The target is a YscB family type III secretion system chaperone from Vibrio.

Target sequence: MLNDIMKSLASERGIRAFTPDEKGAFNIDVDLFSLEIKQRSSWIIWETTLPFTFAEDLDFQGEQMLKRCMQFSLKTLRDGLNTLTVNNDQSLVLQAKVGCEQLSYARFCALLSQHIDRCERYSALLTPEGFNHIERHTMWLP

Starting minibinder: MRKRSAEEIVEEVERKLREQYGEDVRIDTKFVISFLNDEEIIKDAIEFLREDPEFREYYKEFFKARGIDVDDDEDLAKTLIFKQLLGLYGLPLQ

A model of the two together, with the target as the first chain:
């Protein structure tokens, strides 16, 4: 299942086939984000580490950033697939989980796109406001 | 309709978590209460819930099935935010 999806992805993108690591997980880069994609039992799980580490970043400003992330996470509960959690390195992680039986290649691509969009929104909430405003304006001009 | 304090919501949900995960459950309650008392965050969440009645009713029933009564939009918003914070502690409300 996951191997076939990853083969289709590489083929569609015109790139070399992805090679899983020693634990069978695929580590790929999409835009500015790294994804770890793995199958566990009947679930496909993918995770992206966000630029927030609790031991280093949870001061007054970091608390406000995290509050904004939790605000946004509430609004994404409708689809139920993305969850904020914390990894063993105490870094904030965006996790998505979907049943293998419900996953076609087309749905995988749609969910991956949604995941990246969510990563962009969370990363924007974890950075100073002024910088992101300038970049968004530039990206809207062809 | 009685509005519960952030502390009351935390106590009720912690009680359910201890039933589910055991008496050794530990949560940074001061941090959680700070979130639940943030007026801007709660106001935004209430507005979202009012815009989506189906979502609102779903989560009212979700909490009711777990023995947590949330009849007020403010209580529901606070309880939902706390539920999301529980993911950070690795203690999802099942």
């Amino acid at each position: 299942m996951l191997n076939d999806i990853m083969k289709s992805l590489a083929s569609e993108r015109g790139i070399r086939a992805f090679t899983p690591d020693e634990k069978g997980a695929f580590n790929i880069d999409v835009d500015l984000f790294s994804l770890e994609i793995k199958q566990r039992s009947s679930w496909i799980i993918w995770e992206t580490t966000l630029p927030f580490t609790f031991a280093e970043d949870l001061d007054f400003q970091g608390e406000q950033m995290l509050k904004r992330c939790m605000q946004f996470s509430l609004k994404t509960l409708r689809d139920g697939l993305n969850t904020l959690t914390v990894n063993n390195d105490q870094s904030l992680v965006l996790q998505a989980k979907v049943g293998c039986e419900q996953l076609s290649y087309a749905r995988f691509c749609a969910l991956l796109s949604q995941h990246i969009d969510r990563c962009e929104r969370y990363s924007a909430l974890l950075t100073p406001e002024g910088f992101n405003h300038i970049e968004r304006h530039t990206m809207w001009l062809p | 309709m009685r509005k519960r304090s952030a502390e009351e919501i935390v106590e009720e949900v912690e009680r359910k978590l201890r039933e589910q995960y055991g008496e050794d459950v530990r949560i940074d309650t001061k941090f959680v209460i700070s979130f639940l008392n943030d007026e801007e965050i709660i106001k935004d969440a209430i507005e979202f819930l009012r815009e989506d009645p189906e979502f609102r009713e779903y989560y009212k029933e979700f909490f009711k099935a777990r023995g947590i009564d949330v009849d007020d939009d403010e209580d529901l918003a606070k309880t939902l935010i706390f539920k999301q914070l529980l993911g950070l502690y690795g203690l999802p409300l099942q």

All structures and outcomes below are computed predictions, and none was measured experimentally.

## Design 1: longer polar side chains

Basically, the binder edits Ser34→Gln, Asp38→Glu and Asp52→Glu pushed predicted binding sharply downward. Ser34 had hydrogen-bonded to target Glu63 and Lys67, while Asp38 and Asp52 had formed salt bridges with target Lys67 and Arg78, respectively. The variant could not be placed reliably, perhaps because longer side chains upset those pairings. The starting design remained the current lead.

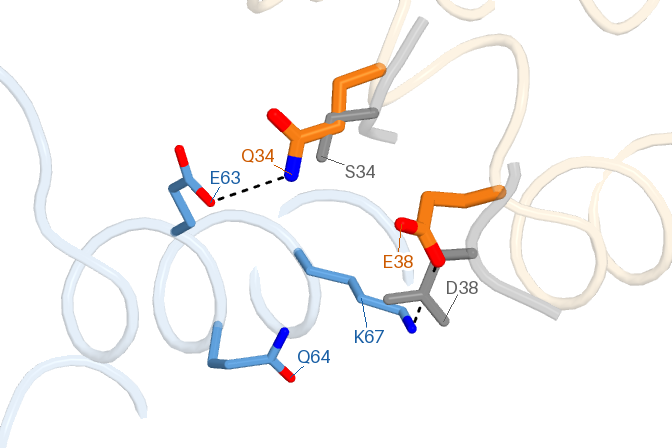
Ser34→Gln and Asp38→Glu, with old side chains gray, new ones orange, and target Glu63, Gln64 and Lys67 blue. Dashes in these pictures mark polar contacts in a single prediction; the description keeps to bonds found in a majority of the models.

## Design 2: positions 27, 41 and 87

For the Ile27→Leu, Ile41→Val and Gly87→Lys variant, predicted affinity stayed about level. Position 27 remained off the interface, and Val41 kept target Lys67 while adding Gln71. Lys87 lost glycine's backbone hydrogen bond to target Thr85, but binder Glu54 gained a salt bridge to target Arg78. Gains and losses may have cancelled, and the edits were not kept.

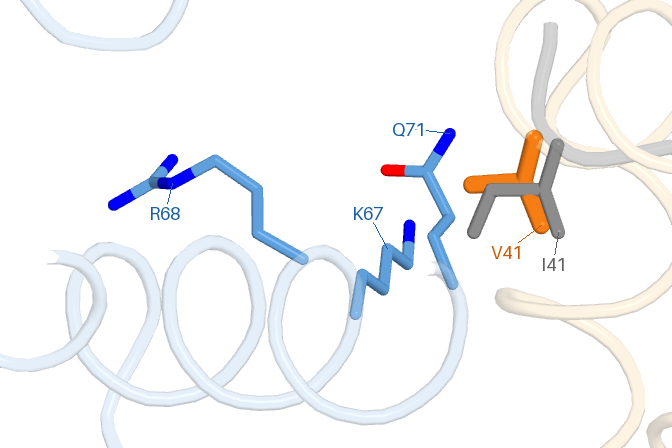
Ile41→Val beside target Lys67, Arg68 and Gln71.

## Design 3: added hydroxyls

I'd call Phe31→Tyr, Phe35→Tyr and Phe48→Tyr a heavy loss for predicted binding. The phenylalanines had lain against target residues including Leu58, Leu66, Met70 and Leu74. No dependable complex emerged, possibly because burying hydroxyls on such greasy surfaces is costly.

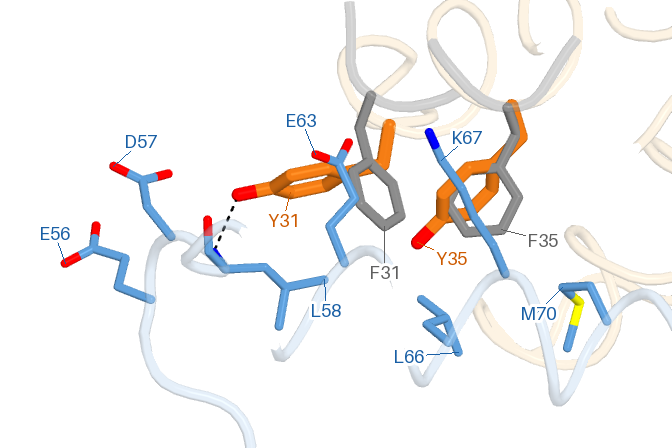
Phe31→Tyr and Phe35→Tyr near target Leu58, Glu63, Leu66 and Met70.

## Design 4: positions 33, 40 and 88

Following Ile33→Val, Glu40→Gly and Leu88→Tyr, the binder was predicted to bind more tightly. Tyr88 kept leucine's contacts with target Leu66, Met70 and Leu84, traded Thr85 and Val86 for Phe54 and Leu92, and hydrogen-bonded to the Leu66 backbone. Val33 made no lasting contact and Gly40 only grazed target Gln71, so tyrosine offered a plausible explanation, though it was not tested alone. All three edits entered the current lead.

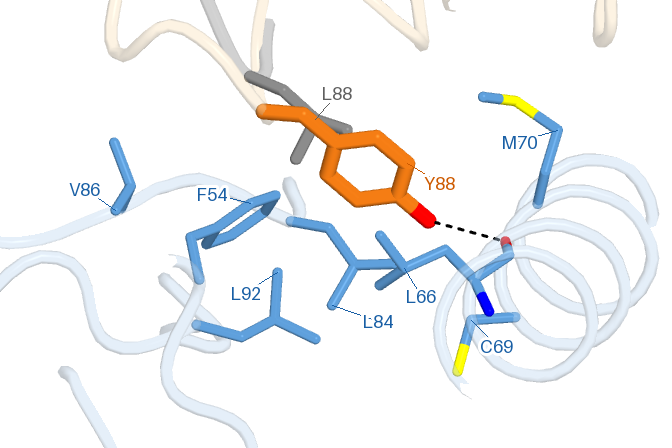
Leu88→Tyr among target Phe54, Leu66, Met70, Leu84 and Leu92.

## Design 5: loop residues

The Asp38→Glu, Gly90→Met and Pro92→Lys variant was expected to bind far less tightly than the current lead. Asp38 had paired with target Lys67, while Gly90 and Pro92 had only brushed the strand around target Thr85. Without a trustworthy structure the cause stayed unclear, although Glu38 had also featured in design 1.

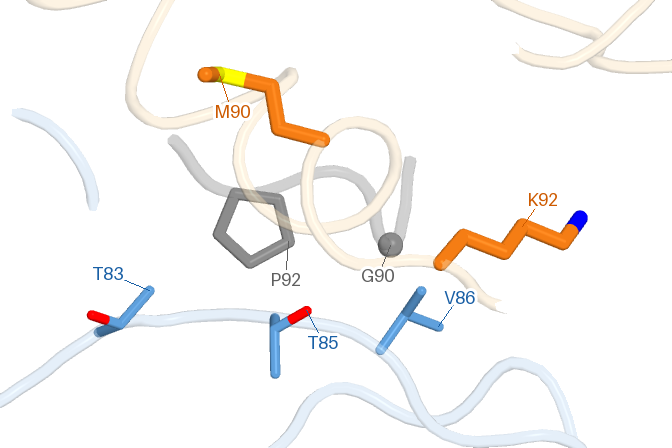
Gly90→Met and Pro92→Lys, overlaid on the earlier pose, near target Thr83, Thr85 and Val86.

## Design 6: positions 80, 89 and 90

Leu80→Tyr, Tyr89→Val and Gly90→Ser drove modelled binding steeply downward. Leu80 had rested on target Leu77, whereas the other two had hardly reached Val86. The binder found no settled position, and crowding by the larger ring at 80 was one possible reason.

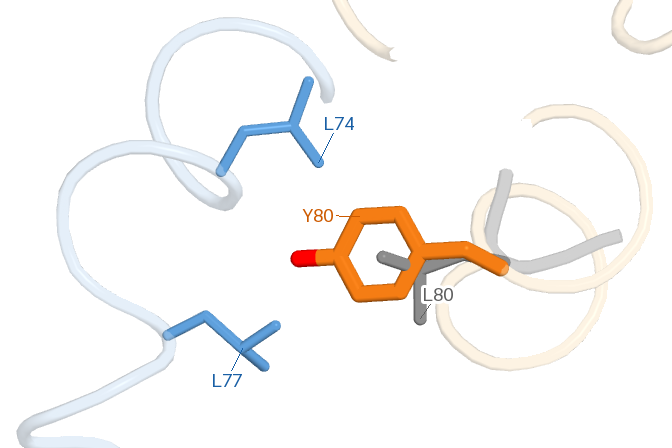
Leu80→Tyr beside target Leu74 and Leu77.

## Design 7: positions 30, 44 and 48

For the Lys30→Arg, Asp44→Ala and Phe48→Leu variant, predicted affinity rose. Arg30 formed a salt bridge with target Glu63, where lysine had made no lasting contact. Ala44 exchanged a hydrogen bond to target Gln71 for packing against Leu74 and Lys75, and Leu48 kept target Leu77 while adding Arg78. Compact nonpolar groups may have suited these leucines and the carbon stems of their charged neighbours, but no edit was isolated. All three joined the current lead.

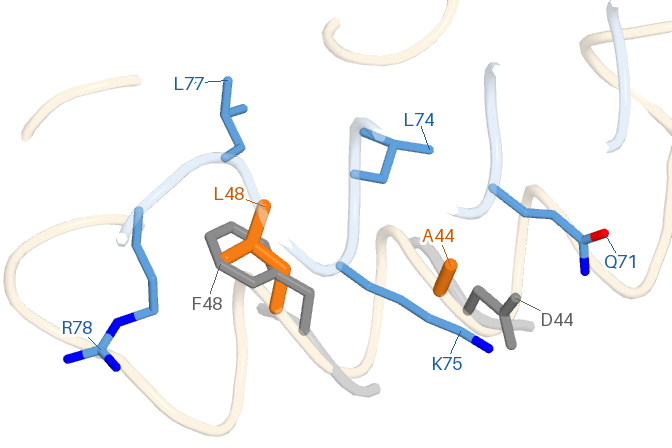
Asp44→Ala and Phe48→Leu along target Gln71, Leu74, Lys75, Leu77 and Arg78.

## Design 8: rings to leucines

I'd count Phe31→Leu, Phe35→Leu and Tyr88→Leu a major setback for predicted binding. Leu31 preserved its contacts, but Leu35 lost target Glu63, Leu66 and Met70, keeping only Lys67. Leu88 lost the hydrogen bond and touched just target Leu84, Thr85 and Val86. Leucines at 35 and 88 seemed too small to cover the patch around target Leu66 and Met70.

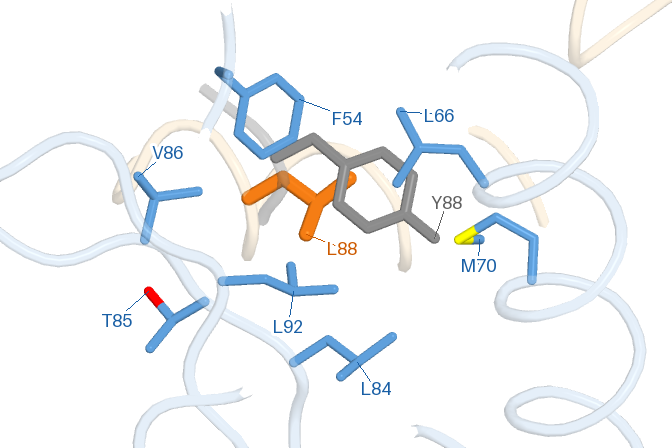
Tyr88→Leu among target Phe54, Leu66, Met70, Leu84 and Val86.

## Design 9: aliphatic swaps

Following Ile41→Val, Ile46→Leu and Leu85→Ala, computed binding weakened. Val41 lost target Gln71, position 46 stayed out of contact, and Ala85 scarcely reached target Met70, which leucine had covered. Binder Arg30 also lost its salt bridge. Since design 2 had tolerated Val41, lost packing at 85 was the likelier cause.

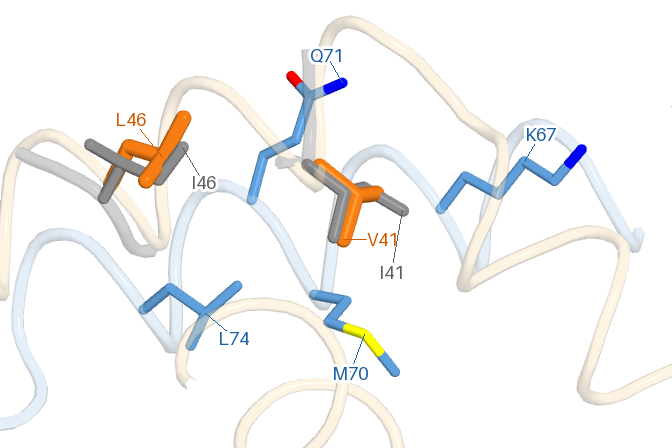
Ile41→Val and Ile46→Leu with target Lys67, Met70, Gln71 and Leu74.

## Design 10: positions 55, 80 and 84

The Phe55→Tyr, Leu80→Asp and Gln84→Phe variant was expected to bind much more weakly than the current lead. All three original residues had leaned on target Leu77. No credible complex formed, plausibly in part because Asp80 brought a charge to a nonpolar surface.

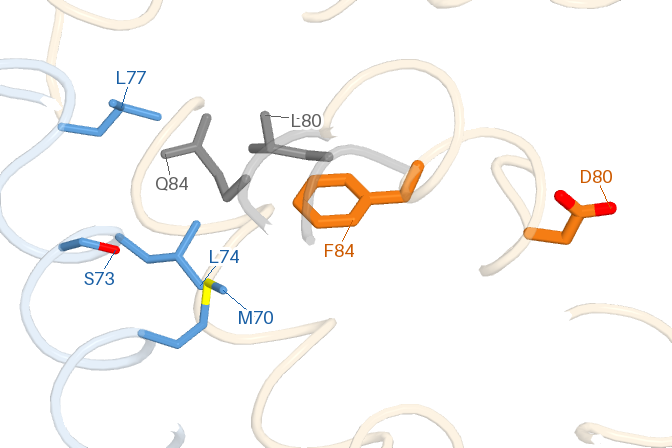
Leu80→Asp and Gln84→Phe, overlaid on the earlier pose, near target Met70, Ser73, Leu74 and Leu77.

## Design 11: positions 35, 45 and 81

Basically, Phe35→Asp, Ala45→Met and Ile81→Val sent predicted binding far downward. Phe35 had spanned target Glu63, Leu66, Lys67 and Met70, Ala45 had sat against Leu74, and Ile81 had made only glancing contact. The new arrangement was uncertain, but aspartate probably could not replace the ring, and methionine may have lacked room.

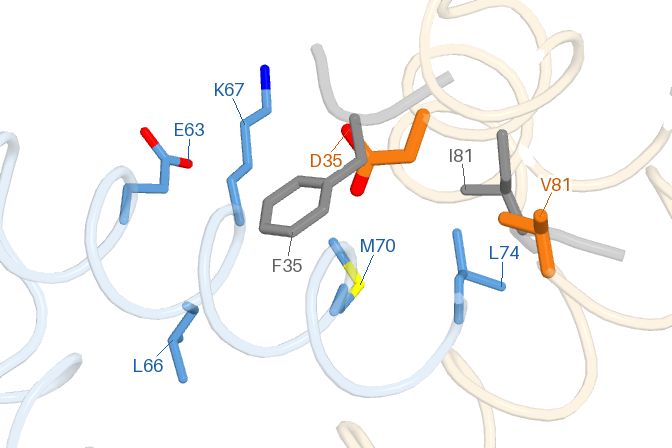
Phe35→Asp and Ile81→Val near target Glu63, Leu66, Lys67, Met70 and Leu74.

## Design 12: positions 45, 52 and 85

For the Ala45→Lys, Asp52→Thr and Leu85→Tyr variant, predicted affinity fell sharply. Ala45 and Leu85 had fitted against target Leu74 and Met70, respectively, and Asp52 had paired with Arg78. No reliable placement emerged, perhaps because bulkier, more polar groups at 45 and 85 disrupted close packing.

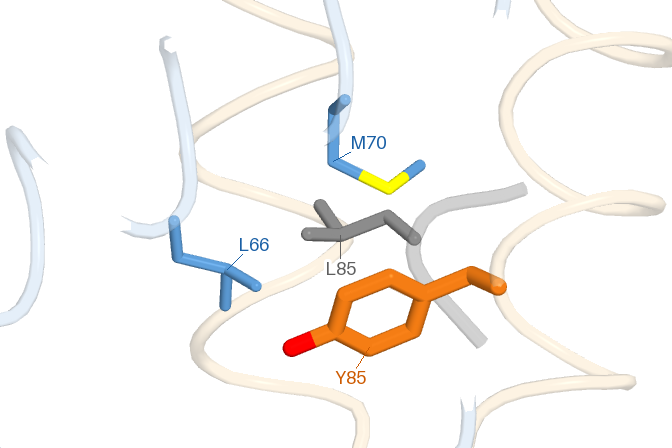
Leu85→Tyr beside target Leu66 and Met70.

## Design 13: positions 48, 52 and 85

I'd call Leu48→Phe, Asp52→Phe and Leu85→Met roughly neutral for predicted binding. Phe48 retained target Leu77 and Arg78, Met85 retained Met70, and Phe52 replaced the salt bridge to Arg78 with packing. Binder Arg30 let go of target Glu63, as did Phe55 of target Leu77. The edited sites appeared to tolerate these nonpolar alternatives, but the current lead stood.

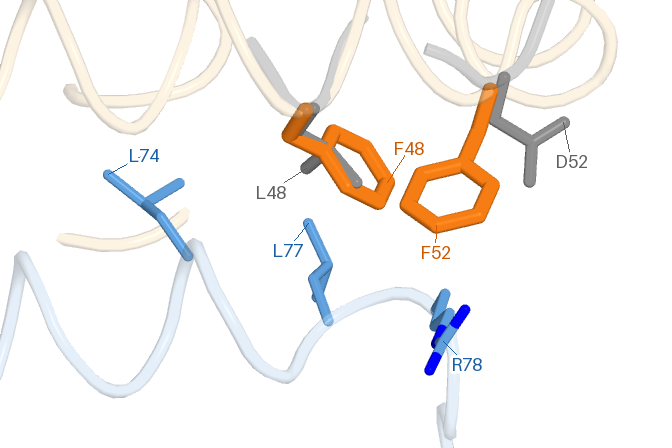
Leu48→Phe and Asp52→Phe near target Leu74, Leu77 and Arg78.

## Design 14: positions 87 to 89

Following Gly87→Ser, Tyr88→Lys and Tyr89→Ser, the binder was predicted to hold far less tightly. Gly87 and Tyr89 had only skimmed the target, whereas Tyr88 had filled a hydrophobic site. The complex became uncertain, consistent with a charged lysine suiting that site poorly.

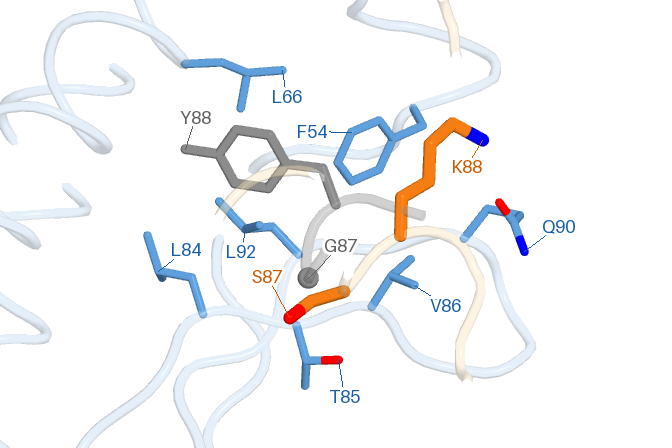
Gly87→Ser and Tyr88→Lys, overlaid on the earlier pose, near target Phe54, Leu66, Leu84, Thr85 and Leu92.

## Design 15: positions 38, 41 and 88

The Asp38→Tyr, Ile41→Phe and Tyr88→Arg variant was expected to bind far more weakly than the current lead. Asp38 had supplied a countercharge for target Lys67, and Ile41 had nestled against Lys67, Met70 and Gln71. No convincing structure resulted. Charge at 88 was again suspect, though either new ring could have contributed.

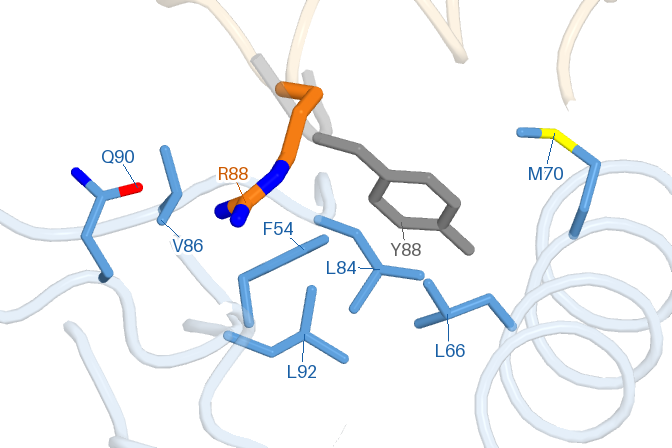
Tyr88→Arg, overlaid on the earlier pose, among target Phe54, Leu66, Met70, Leu84 and Leu92.

## Design 16: positions 34, 40 and 88

Ser34→Gly, Gly40→Ser and Tyr88→Phe pushed predicted binding downward. Phe88 kept tyrosine's packing but lacked its hydrogen bond to the target Leu66 backbone. Gly34 lost the hydrogen bonds to target Glu63 and Lys67, and Ser40 lost the one that Gly40's backbone made to target Gln71 in the current lead. These polar contacts probably mattered, though their shares could not be separated.

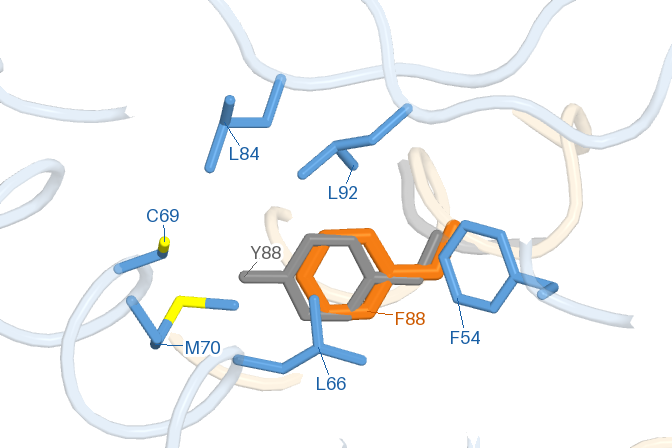
Tyr88→Phe among target Phe54, Leu66, Met70, Leu84 and Leu92.

## What the predictions favored

Design 7 was the overall best, with far better predicted binding than the start. It carried Lys30→Arg, Ile33→Val, Glu40→Gly, Asp44→Ala, Phe48→Leu and Leu88→Tyr.

Final sequence: MRKRSAEEIVEEVERKLREQYGEDVRIDTRFVVSFLNDEGIIKAAIELLREDPEFREYYKEFFKARGIDVDDDEDLAKTLIFKQLLGYYGLPLQ

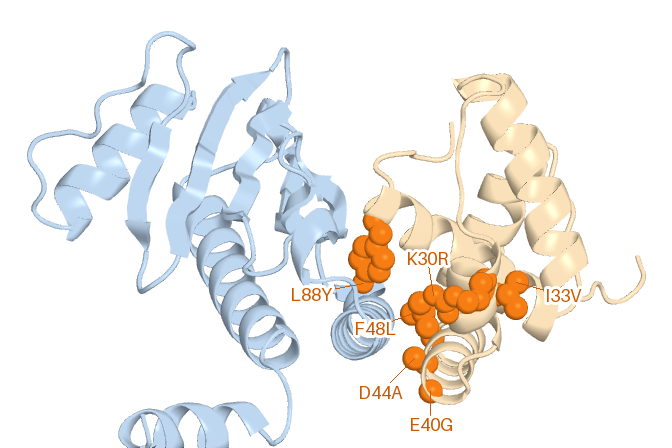
The final complex, with the target pale blue, the binder pale orange and side chains differing from the start as orange spheres.

The predictions favored a binder that covered the target's hydrophobic stripe of Leu66, Met70, Leu74 and Leu77. Binder Tyr88 combined a broad ring with a hydrogen bond to the target backbone, while Phe31 and Phe35 supplied nonpolar rings nearby. Small alanines at 44 and 45 and larger nonpolar side chains at 41, 48, 55, 80 and 85 extended the cover. Around it, binder Arg30, Ser34, Asp38 and Asp52 met target Glu63, Lys67 and Arg78, although the salt bridges from 30 and 52 appeared replaceable.

Because edits came in groups, the cautions are inferences. The predictions argued against charges at binder positions 35, 45, 80 and 88, tyrosines in place of nonpolar packing residues other than 88, longer side chains at 38, smaller ones at 35, 85 and 88, and giving up the hydrogen bonds made by Ser34, Gly40 and Tyr88.